The starting design was an 88-residue minibinder that laid two helices and the adjoining loops against a PH domain-containing protein from Vibrio. All structures and binding effects described here were computed, and none was measured.

The target's sequence was: MNLTEHAKLRSAQRGICEDEINVLSSIGRHFYQKGGTSLCAISNKEKSRWLNALKEVLIYLRSSDEYPQRTKKRKLKVIRRLIDKLSAKNPPYLVISVDGNSMITCGYYFSGKIKRN

The binder started as: HIPSKIEKKALRQIAKFFKKFKKIILKAIKKYKKAKKSGKKRKKKKQEAEDLIDKFVNLIKFMKQFVPNAELIAVIEKAYAEIKAAYA

A model of the two together, with the target as the first chain:
């Protein structure tokens, strides 16, 4: 995922790091919007499933010695922050270019259905 | 590296998650292939199956980044091969 200078600013302002963006774009559902962008978010229907998977990854990373401690801490931080964000009333979203290669912006939305099929 | 008991339990739970997800995807593929060829619902069922397959592929990328255990990745790749064969 490529971040423009504006997208980097928005990710910093909203506290969503590039590693979290990469995970969210990989596991999120993409909803195409009028104007040629897509909204990427984890749907409420799938949220518990993804939280369970992320928690198992967290358990693995905590107990694994495959990584140097600095890398392990960084990966753990990413997973913990995603679990917290997805559990909150205001989960994260991304807005992605129509070609899927660039993030335009990111933020948080109030819990409500993201209606798309 | 030889995984601990805790790591093995976590790897088994992750594998179980992918096997359940595979079953959901195979069901979606079956519904698509059962749909009447000229029916309006066939196109929707195709898109639903393809969306799930794309998510499975994205999950493989995620797991390789965070849980690069060769045995787990082999289980996930086998599940993906079954999905591809069913969708073909």
């Amino acid at each position: 995922m490529n971040l423009t200078e504006h997208a980097k600013l928005r990710s910093a302002q909203r506290g969503i790091c590039e590693d979290e963006i990469n995970v969210l774009s990989s596991i999120g559902r993409h909803f195409y919007q009028k104007g040629g962008t897509s909204l990427c978010a984890i749907s409420n229907k799938e949220k518990s499933r993804w939280l369970n998977a992320l928690k198992e990854v967290l358990i693995y990373l905590r107990s694994s010695d495959e990584y140097p401690q600095r890398t392990k801490k960084r990966k753990l931080k990413v997973i913990r922050r995603l679990i917290d964000k997805l559990s909150a009333k205001n989960p994260p979203y991304l807005v992605i270019s129509v070609d899927g290669n660039s993030m335009i912006t990111c933020g948080y939305y109030f819990s409500g259905k993201i209606k798309r099929n | 590296h030889i995984p601990s008991k805790i790591e093995k339990k976590a790897l088994r739970q992750i594998a179980k998650f992918f096997k359940k997800f595979k079953k959901i995807i195979l069901k979606a593929i079956k519904k698509y292939k059962k749909a009447k060829k000229s029916g309006k619902k066939r196109k929707k069922k195709k898109q639903e199956a393809e969306d799930l397959i794309d998510k499975f592929v994205n999950l493989i990328k995620f797991m390789k980044q965070f849980v690069p255990n060769a045995e787990l990745i082999a289980v996930i790749e086998k599940a993906y091969a079954e999905i591809k064969a069913a969708y073909a």

The binder's first helix ran along the target from R49 to S64. Its second helix set F62 and F66 against a hydrophobic patch that included the target's V23, L54, V57 and I79. Each step made substitutions in the baseline, meaning the best design up to that point.

The first step was V67->Y, in the loop after the second helix, where valine had rested against the target's V57 and Y60. The variant was predicted to bind far less strongly than the baseline. It could not be placed reliably on the target, so no new contacts could be read, though the tyrosine may have been too bulky for the space.

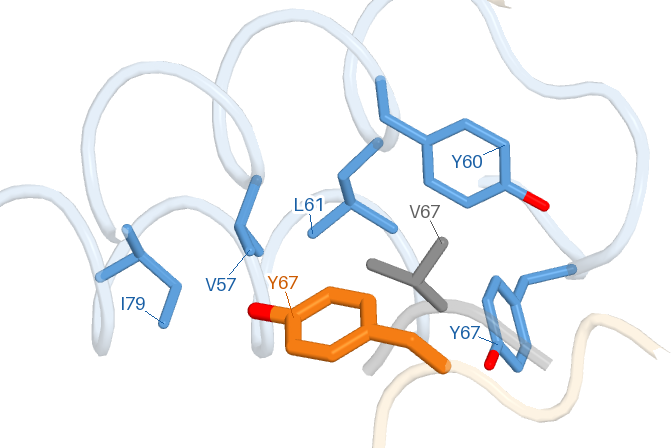
V67->Y is shown with the old side chain in gray, the new one in orange, and target residues including V57 and Y60 in blue. Here and below, any dashes link polar atoms that lie close in one sampled model; a bond that most other predictions lack is treated as absent in the text.

Next came I6->A in the first helix and N58->R in the second. The isoleucine had touched the target's S63, and the asparagine had hydrogen-bonded to the backbone of its S26. In the prediction, the pair made the binder bind far better. Alanine only grazed S63, while arginine hydrogen-bonded to the target's I27 backbone, lay against G28 and W50, and formed a salt bridge with E46. The binder's F62 also gained contacts. Arginine's reach and charge were a plausible cause, although neither substitution was tested alone. Both entered the baseline.

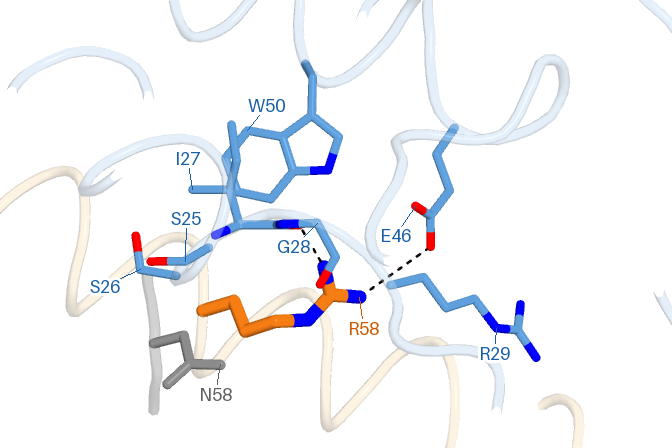
N58->R is shown with the target's S26, I27, G28, E46 and W50.

E7->T changed a first-helix glutamate that had leaned on the target's Y60 and hydrogen-bonded to S64. Computed binding placed it below the baseline. Threonine kept Y60 but bonded to the target's S63 backbone instead, and the binder's H1 lost the target's E66. An acidic group may have suited this serine-bearing edge better than a short hydroxyl side chain.

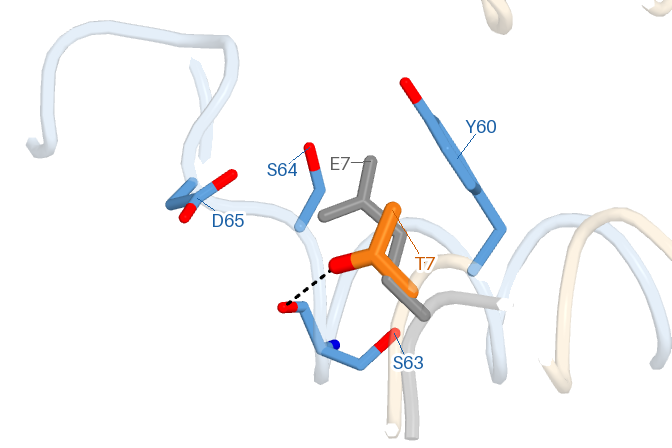
E7->T is shown beside the target's Y60, S63 and S64.

The following step combined D51->V and F62->Y in the second helix. The aspartate had formed a salt bridge with the target's R29, and the phenylalanine had nestled among its V23, I27, W50, A53, L54, V57 and I79. Predicted binding was far weaker than the baseline's. The binder shifted, valine made no lasting contact, and tyrosine lay against the target's N22 and S26. Burying a hydroxyl in a hydrophobic pocket was probably costly, though the lost salt bridge may have contributed.

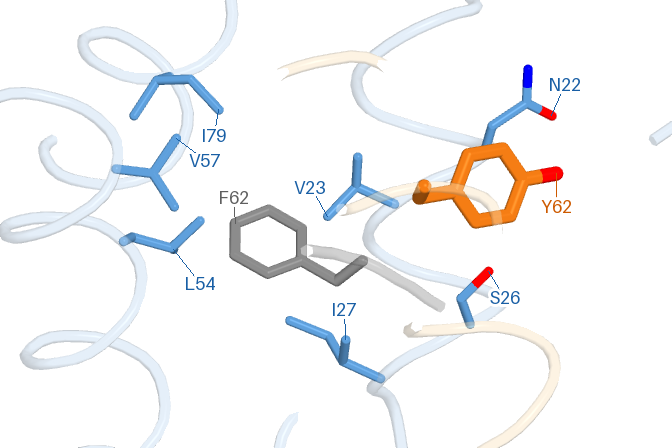
F62->Y is shown with the target's N22, V23, S26, L54 and V57.

Q13->K replaced a first-helix glutamine that only brushed the target's E56. The substitution was predicted to make binding worse. Lysine lay against E56 without forming a salt bridge, and the binder's F17 lost the target's R49. These contacts did not clearly explain why an apparently complementary charge fared poorly.

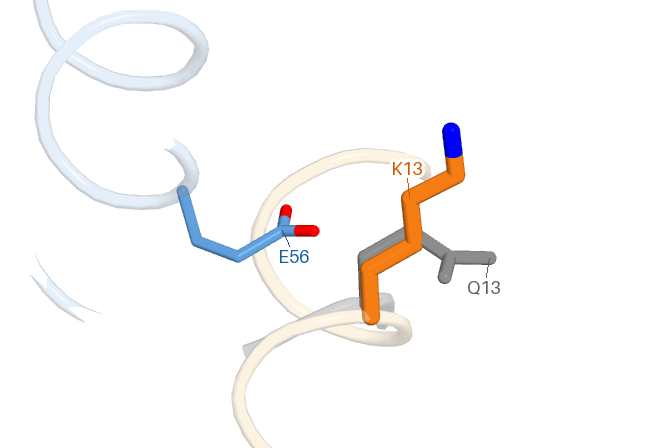
Q13->K is shown next to the target's E56.

Then L11->W was paired with D51->E. The first-helix leucine had rested on the target's Y60, and the aspartate had paired with its R29. The calculation put this variant below the baseline. Both new side chains scarcely reached those partners, and the binder's F17 and F21 lost the target's R49. Larger residues may have disturbed the fit, but the blame could not be divided.

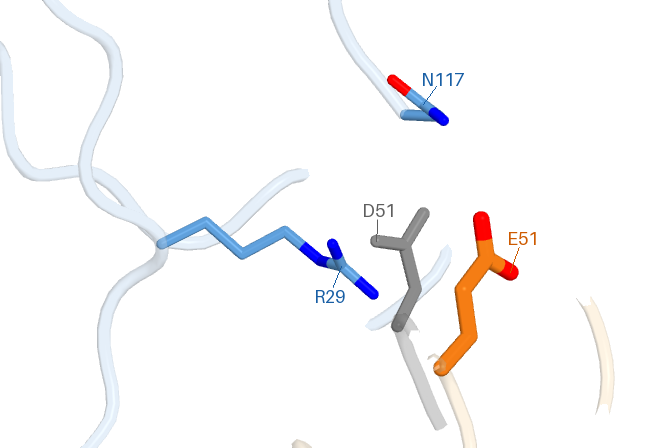
D51->E is shown with the target's R29 and N117.

L59->M and K61->R came together in the second helix, where leucine had touched the target's W50 and lysine had lacked a steady partner. The variant was predicted to bind more strongly than the baseline. Methionine reached the target's R49 as well as W50, and arginine hydrogen-bonded to the backbone of its S26. Flexible packing, the added bond, or both could have helped. The pair was carried forward.

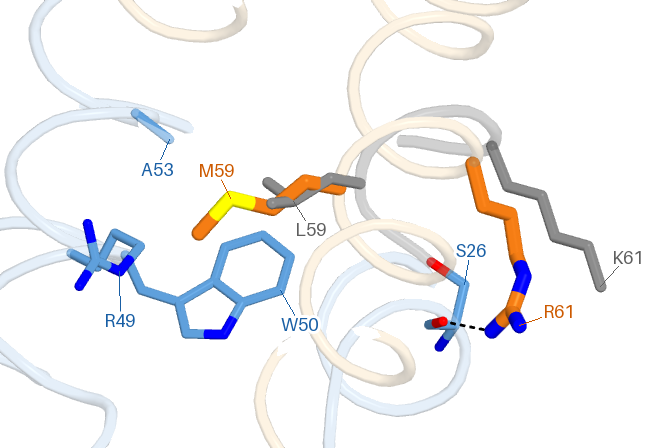
L59->M and K61->R are shown with the target's S26, R49, W50 and A53.

F62->W enlarged the ring seated in the target's hydrophobic pocket. On its own, it made modelled binding far worse. Tryptophan kept the target's I27, W50, L54 and V57 and added S26, but lost V23, A53 and I79. Farther off, the binder's E7 lost its hydrogen bond to the target's S64. The pocket appeared to be closely matched to a phenyl ring.

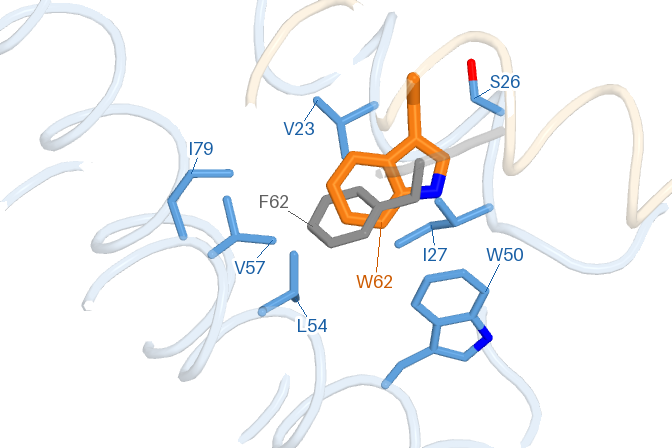
F62->W is shown among the target's S26, I27, W50, L54 and V57.

The next step joined F62->W to D51->G, altering both the pocket residue and the aspartate paired with the target's R29. The prediction ranked it far below the baseline. Glycine held no stable contact, and tryptophan touched only the target's V23, I27 and L54. Since tryptophan alone had caused a large drop, the result said little about glycine.

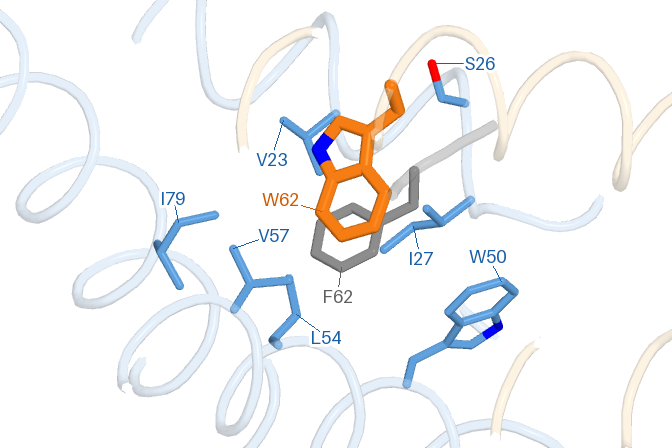
F62->W is shown here with the target's V23, I27 and L54.

E7->L and M63->F followed. The glutamate had bonded to the target's S64, and the second-helix methionine had touched its V57. This variant was expected to bind less strongly than the baseline. Leucine lay against the target's Y60 and S63 with no hydrogen bond, while phenylalanine met A53 and V57. The binder's R61 also lost its backbone bond to the target. Added hydrophobic contact apparently did not repay the polar losses, whichever substitution mattered more.

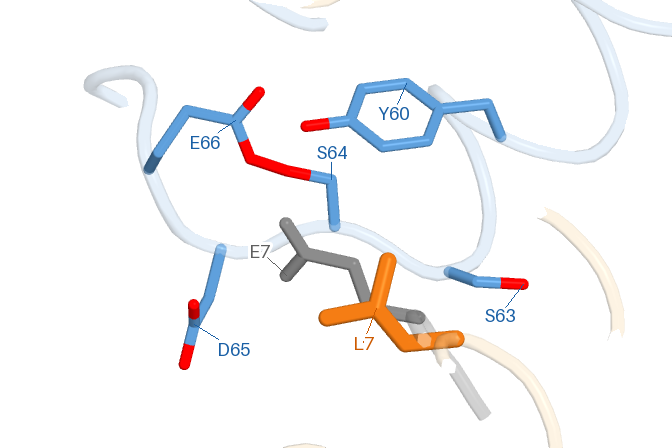
E7->L is shown near the target's Y60, S63 and S64.

M59->W put a large ring where methionine had lain against the target's R49 and W50. It made predicted binding far worse. Tryptophan contacted the target's I27, W50 and A53, the whole binder shifted, and its F21 lost the target's R49. The rigid ring probably needed more room than this position offered.

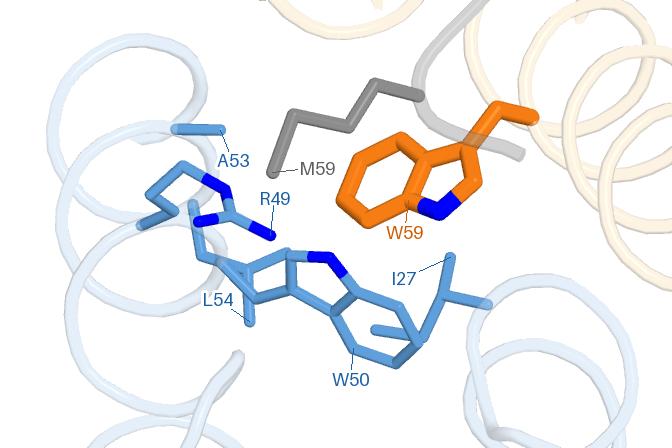
M59->W is shown with the target's I27, R49, W50 and A53.

M59->W was then combined with D51->H, replacing the same methionine and the aspartate that bridged to the target's R29. Computed binding again fell far below the baseline. Histidine touched R29 without a salt bridge, and tryptophan met the target's R49, W50 and A53, while the binder's R58 lost its hold on W50. Crowding was again plausible, as tryptophan had been costly even without histidine.

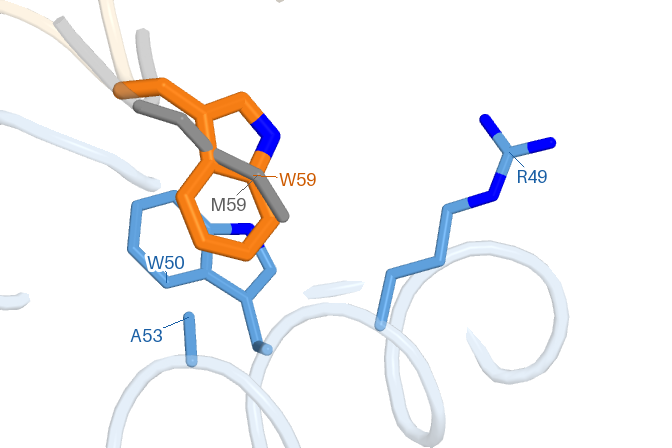
M59->W is shown beside the target's R49, W50 and A53.

E7->I removed the glutamate that touched the target's Y60 and S64 and sat near its similarly charged E66. The variant was predicted to bind far less strongly than the baseline. Isoleucine rested on the target's Y60 and S63, and the binder's H1 lost the target's D65 and E66. Hydrogen bonding at this edge seemed to be worth more than relief from charge repulsion.

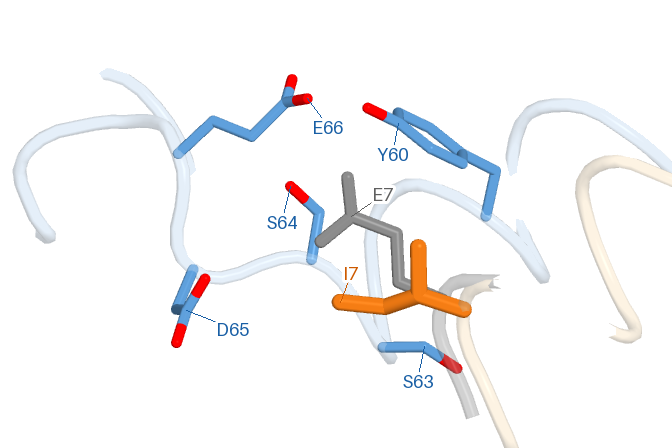
E7->I is shown with the target's Y60, S63, S64 and E66.

K55->E reversed a charge in the second helix, where lysine had touched the target's E46 while lying near its positive R49. In the prediction, this made the binder bind better. Glutamate formed a salt bridge with R49 and a hydrogen bond to the target's W50, despite having E46 close by. Removing repulsion from R49 was a likely reason, perhaps aided by the new bonds. This variant became the baseline.

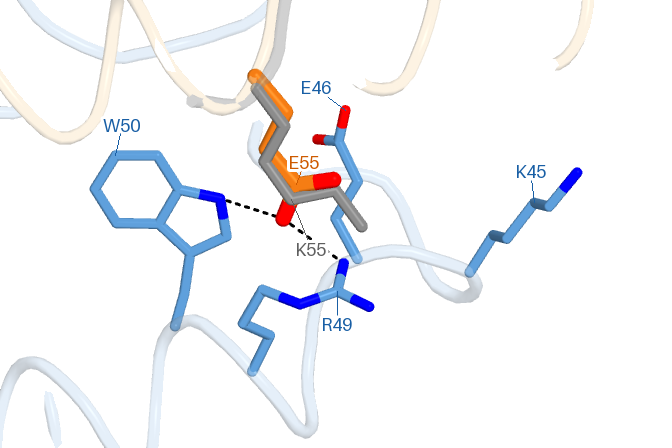
K55->E is shown with the target's E46, R49 and W50.

R58->E and F62->V changed the arginine that engaged the target's I27 and E46, along with the phenylalanine in the pocket. The calculation placed the pair far below the baseline. Glutamate retained only the target's W50, and valine reached only its V23 and W50. An acid could not replace the salt bridge to E46, and valine probably underfilled the pocket, but their separate costs were unknown.

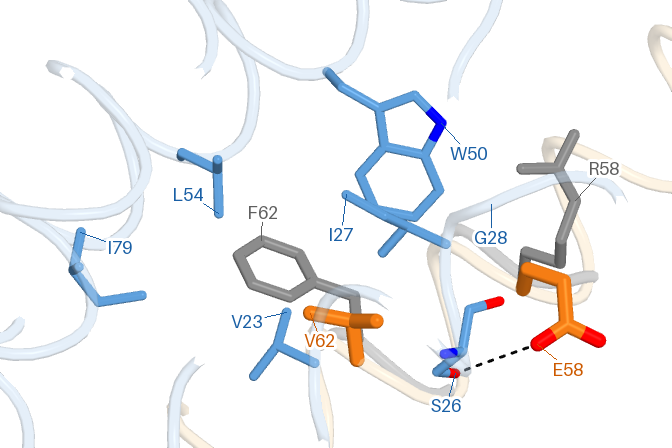
R58->E and F62->V are shown with the target's V23, I27, W50 and L54.

Another step paired E55->F with P68->L. The glutamate had bonded to the target's R49 and W50, and the loop proline had touched its Y60, E66 and Y67. Predicted binding was about as strong as the baseline's, so neither was kept. Phenylalanine lay against the target's E46, R49 and W50, and leucine made a backbone hydrogen bond to its Y60. Avoiding a positive charge at binder position 55 may have mattered more than the salt bridge, unless the two substitutions offset each other.

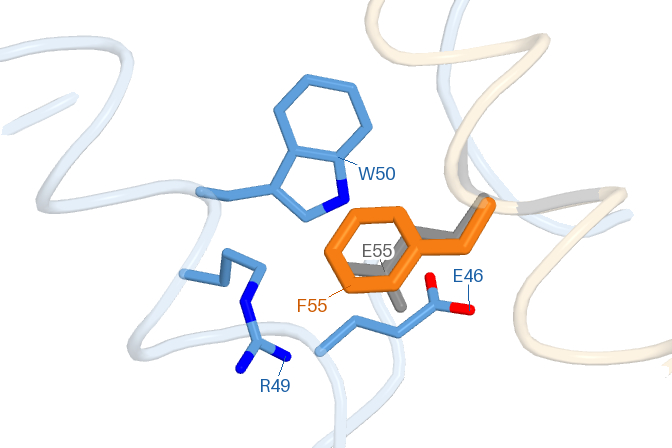
E55->F is shown against the target's E46, R49 and W50.

E7->D and M59->Q shortened the acid bonded to the target's S64 and replaced the methionine lying on its R49, W50 and A53. They made little difference to modelled binding, and the baseline stood. Aspartate hydrogen-bonded to the target's S63 and the backbone of S64, while glutamine kept only W50. Retaining an acid at one site and a slender side chain at the other may have been enough.

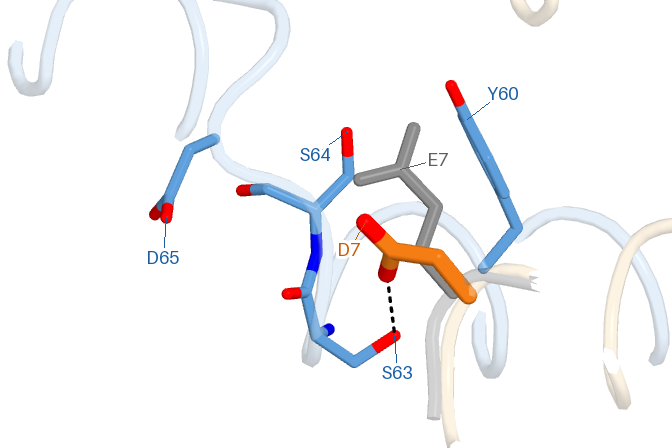
E7->D is shown alongside the target's Y60, S63 and S64.

L11->M and D51->N altered the leucine on the target's Y60 and the aspartate that by now bridged to both its R29 and R116. The prediction put them roughly level with the baseline, which stayed unchanged. Methionine kept Y60, asparagine only skimmed R29, and the binder's I14 gained the target's E56 and Y60. The salt bridges were perhaps dispensable, or the added packing made up for them.

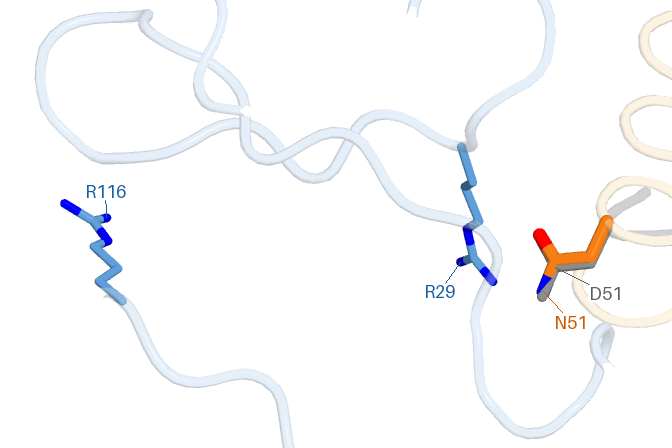
D51->N is shown with the target's R29 and R116.

The best design overall carried I6->A, K55->E, N58->R, L59->M and K61->R. It was predicted to bind far better than the start, with a confidently modelled interface.

Its sequence was: HIPSKAEKKALRQIAKFFKKFKKIILKAIKKYKKAKKSGKKRKKKKQEAEDLIDEFVRMIRFMKQFVPNAELIAVIEKAYAEIKAAYA

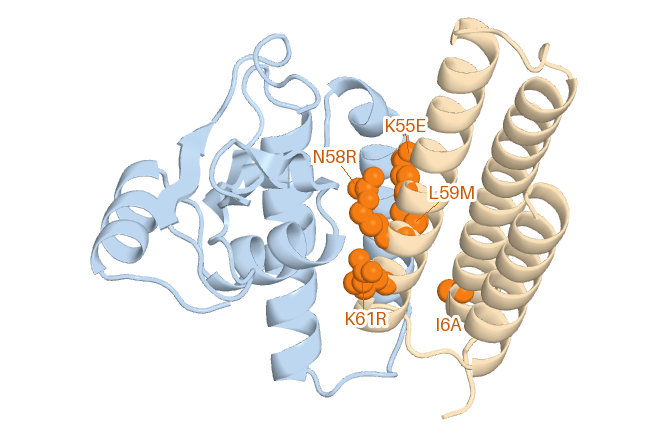
The whole final complex is shown with the target in pale blue, the binder in pale orange, and side chains that differ from the start as orange spheres.

Taken together, the predictions favored a binder anchored by phenylalanine at position 62, in the pocket lined by the target's I27, W50, L54, V57 and I79. Around that anchor, they favored arginine at binder position 58 to reach the target's E46 and I27 backbone, and a flexible methionine at 59 with arginine at 61 to meet its W50 and S26, although these came from paired substitutions. At binder position 55, beside the target's R49, glutamate was preferred to lysine. Position 7 did best with an acid able to hydrogen-bond near the target's S64, while the case for aspartate at 51 was less certain.

The predictions argued against tryptophan at binder positions 59 and 62, tyrosine at 67, lysine at 13, and threonine or isoleucine at 7, and every variant that gave up F62 fared far worse. What they favored against this target was a snug hydrophobic center without added bulk, bordered by charged side chains placed to form salt bridges and hydrogen bonds.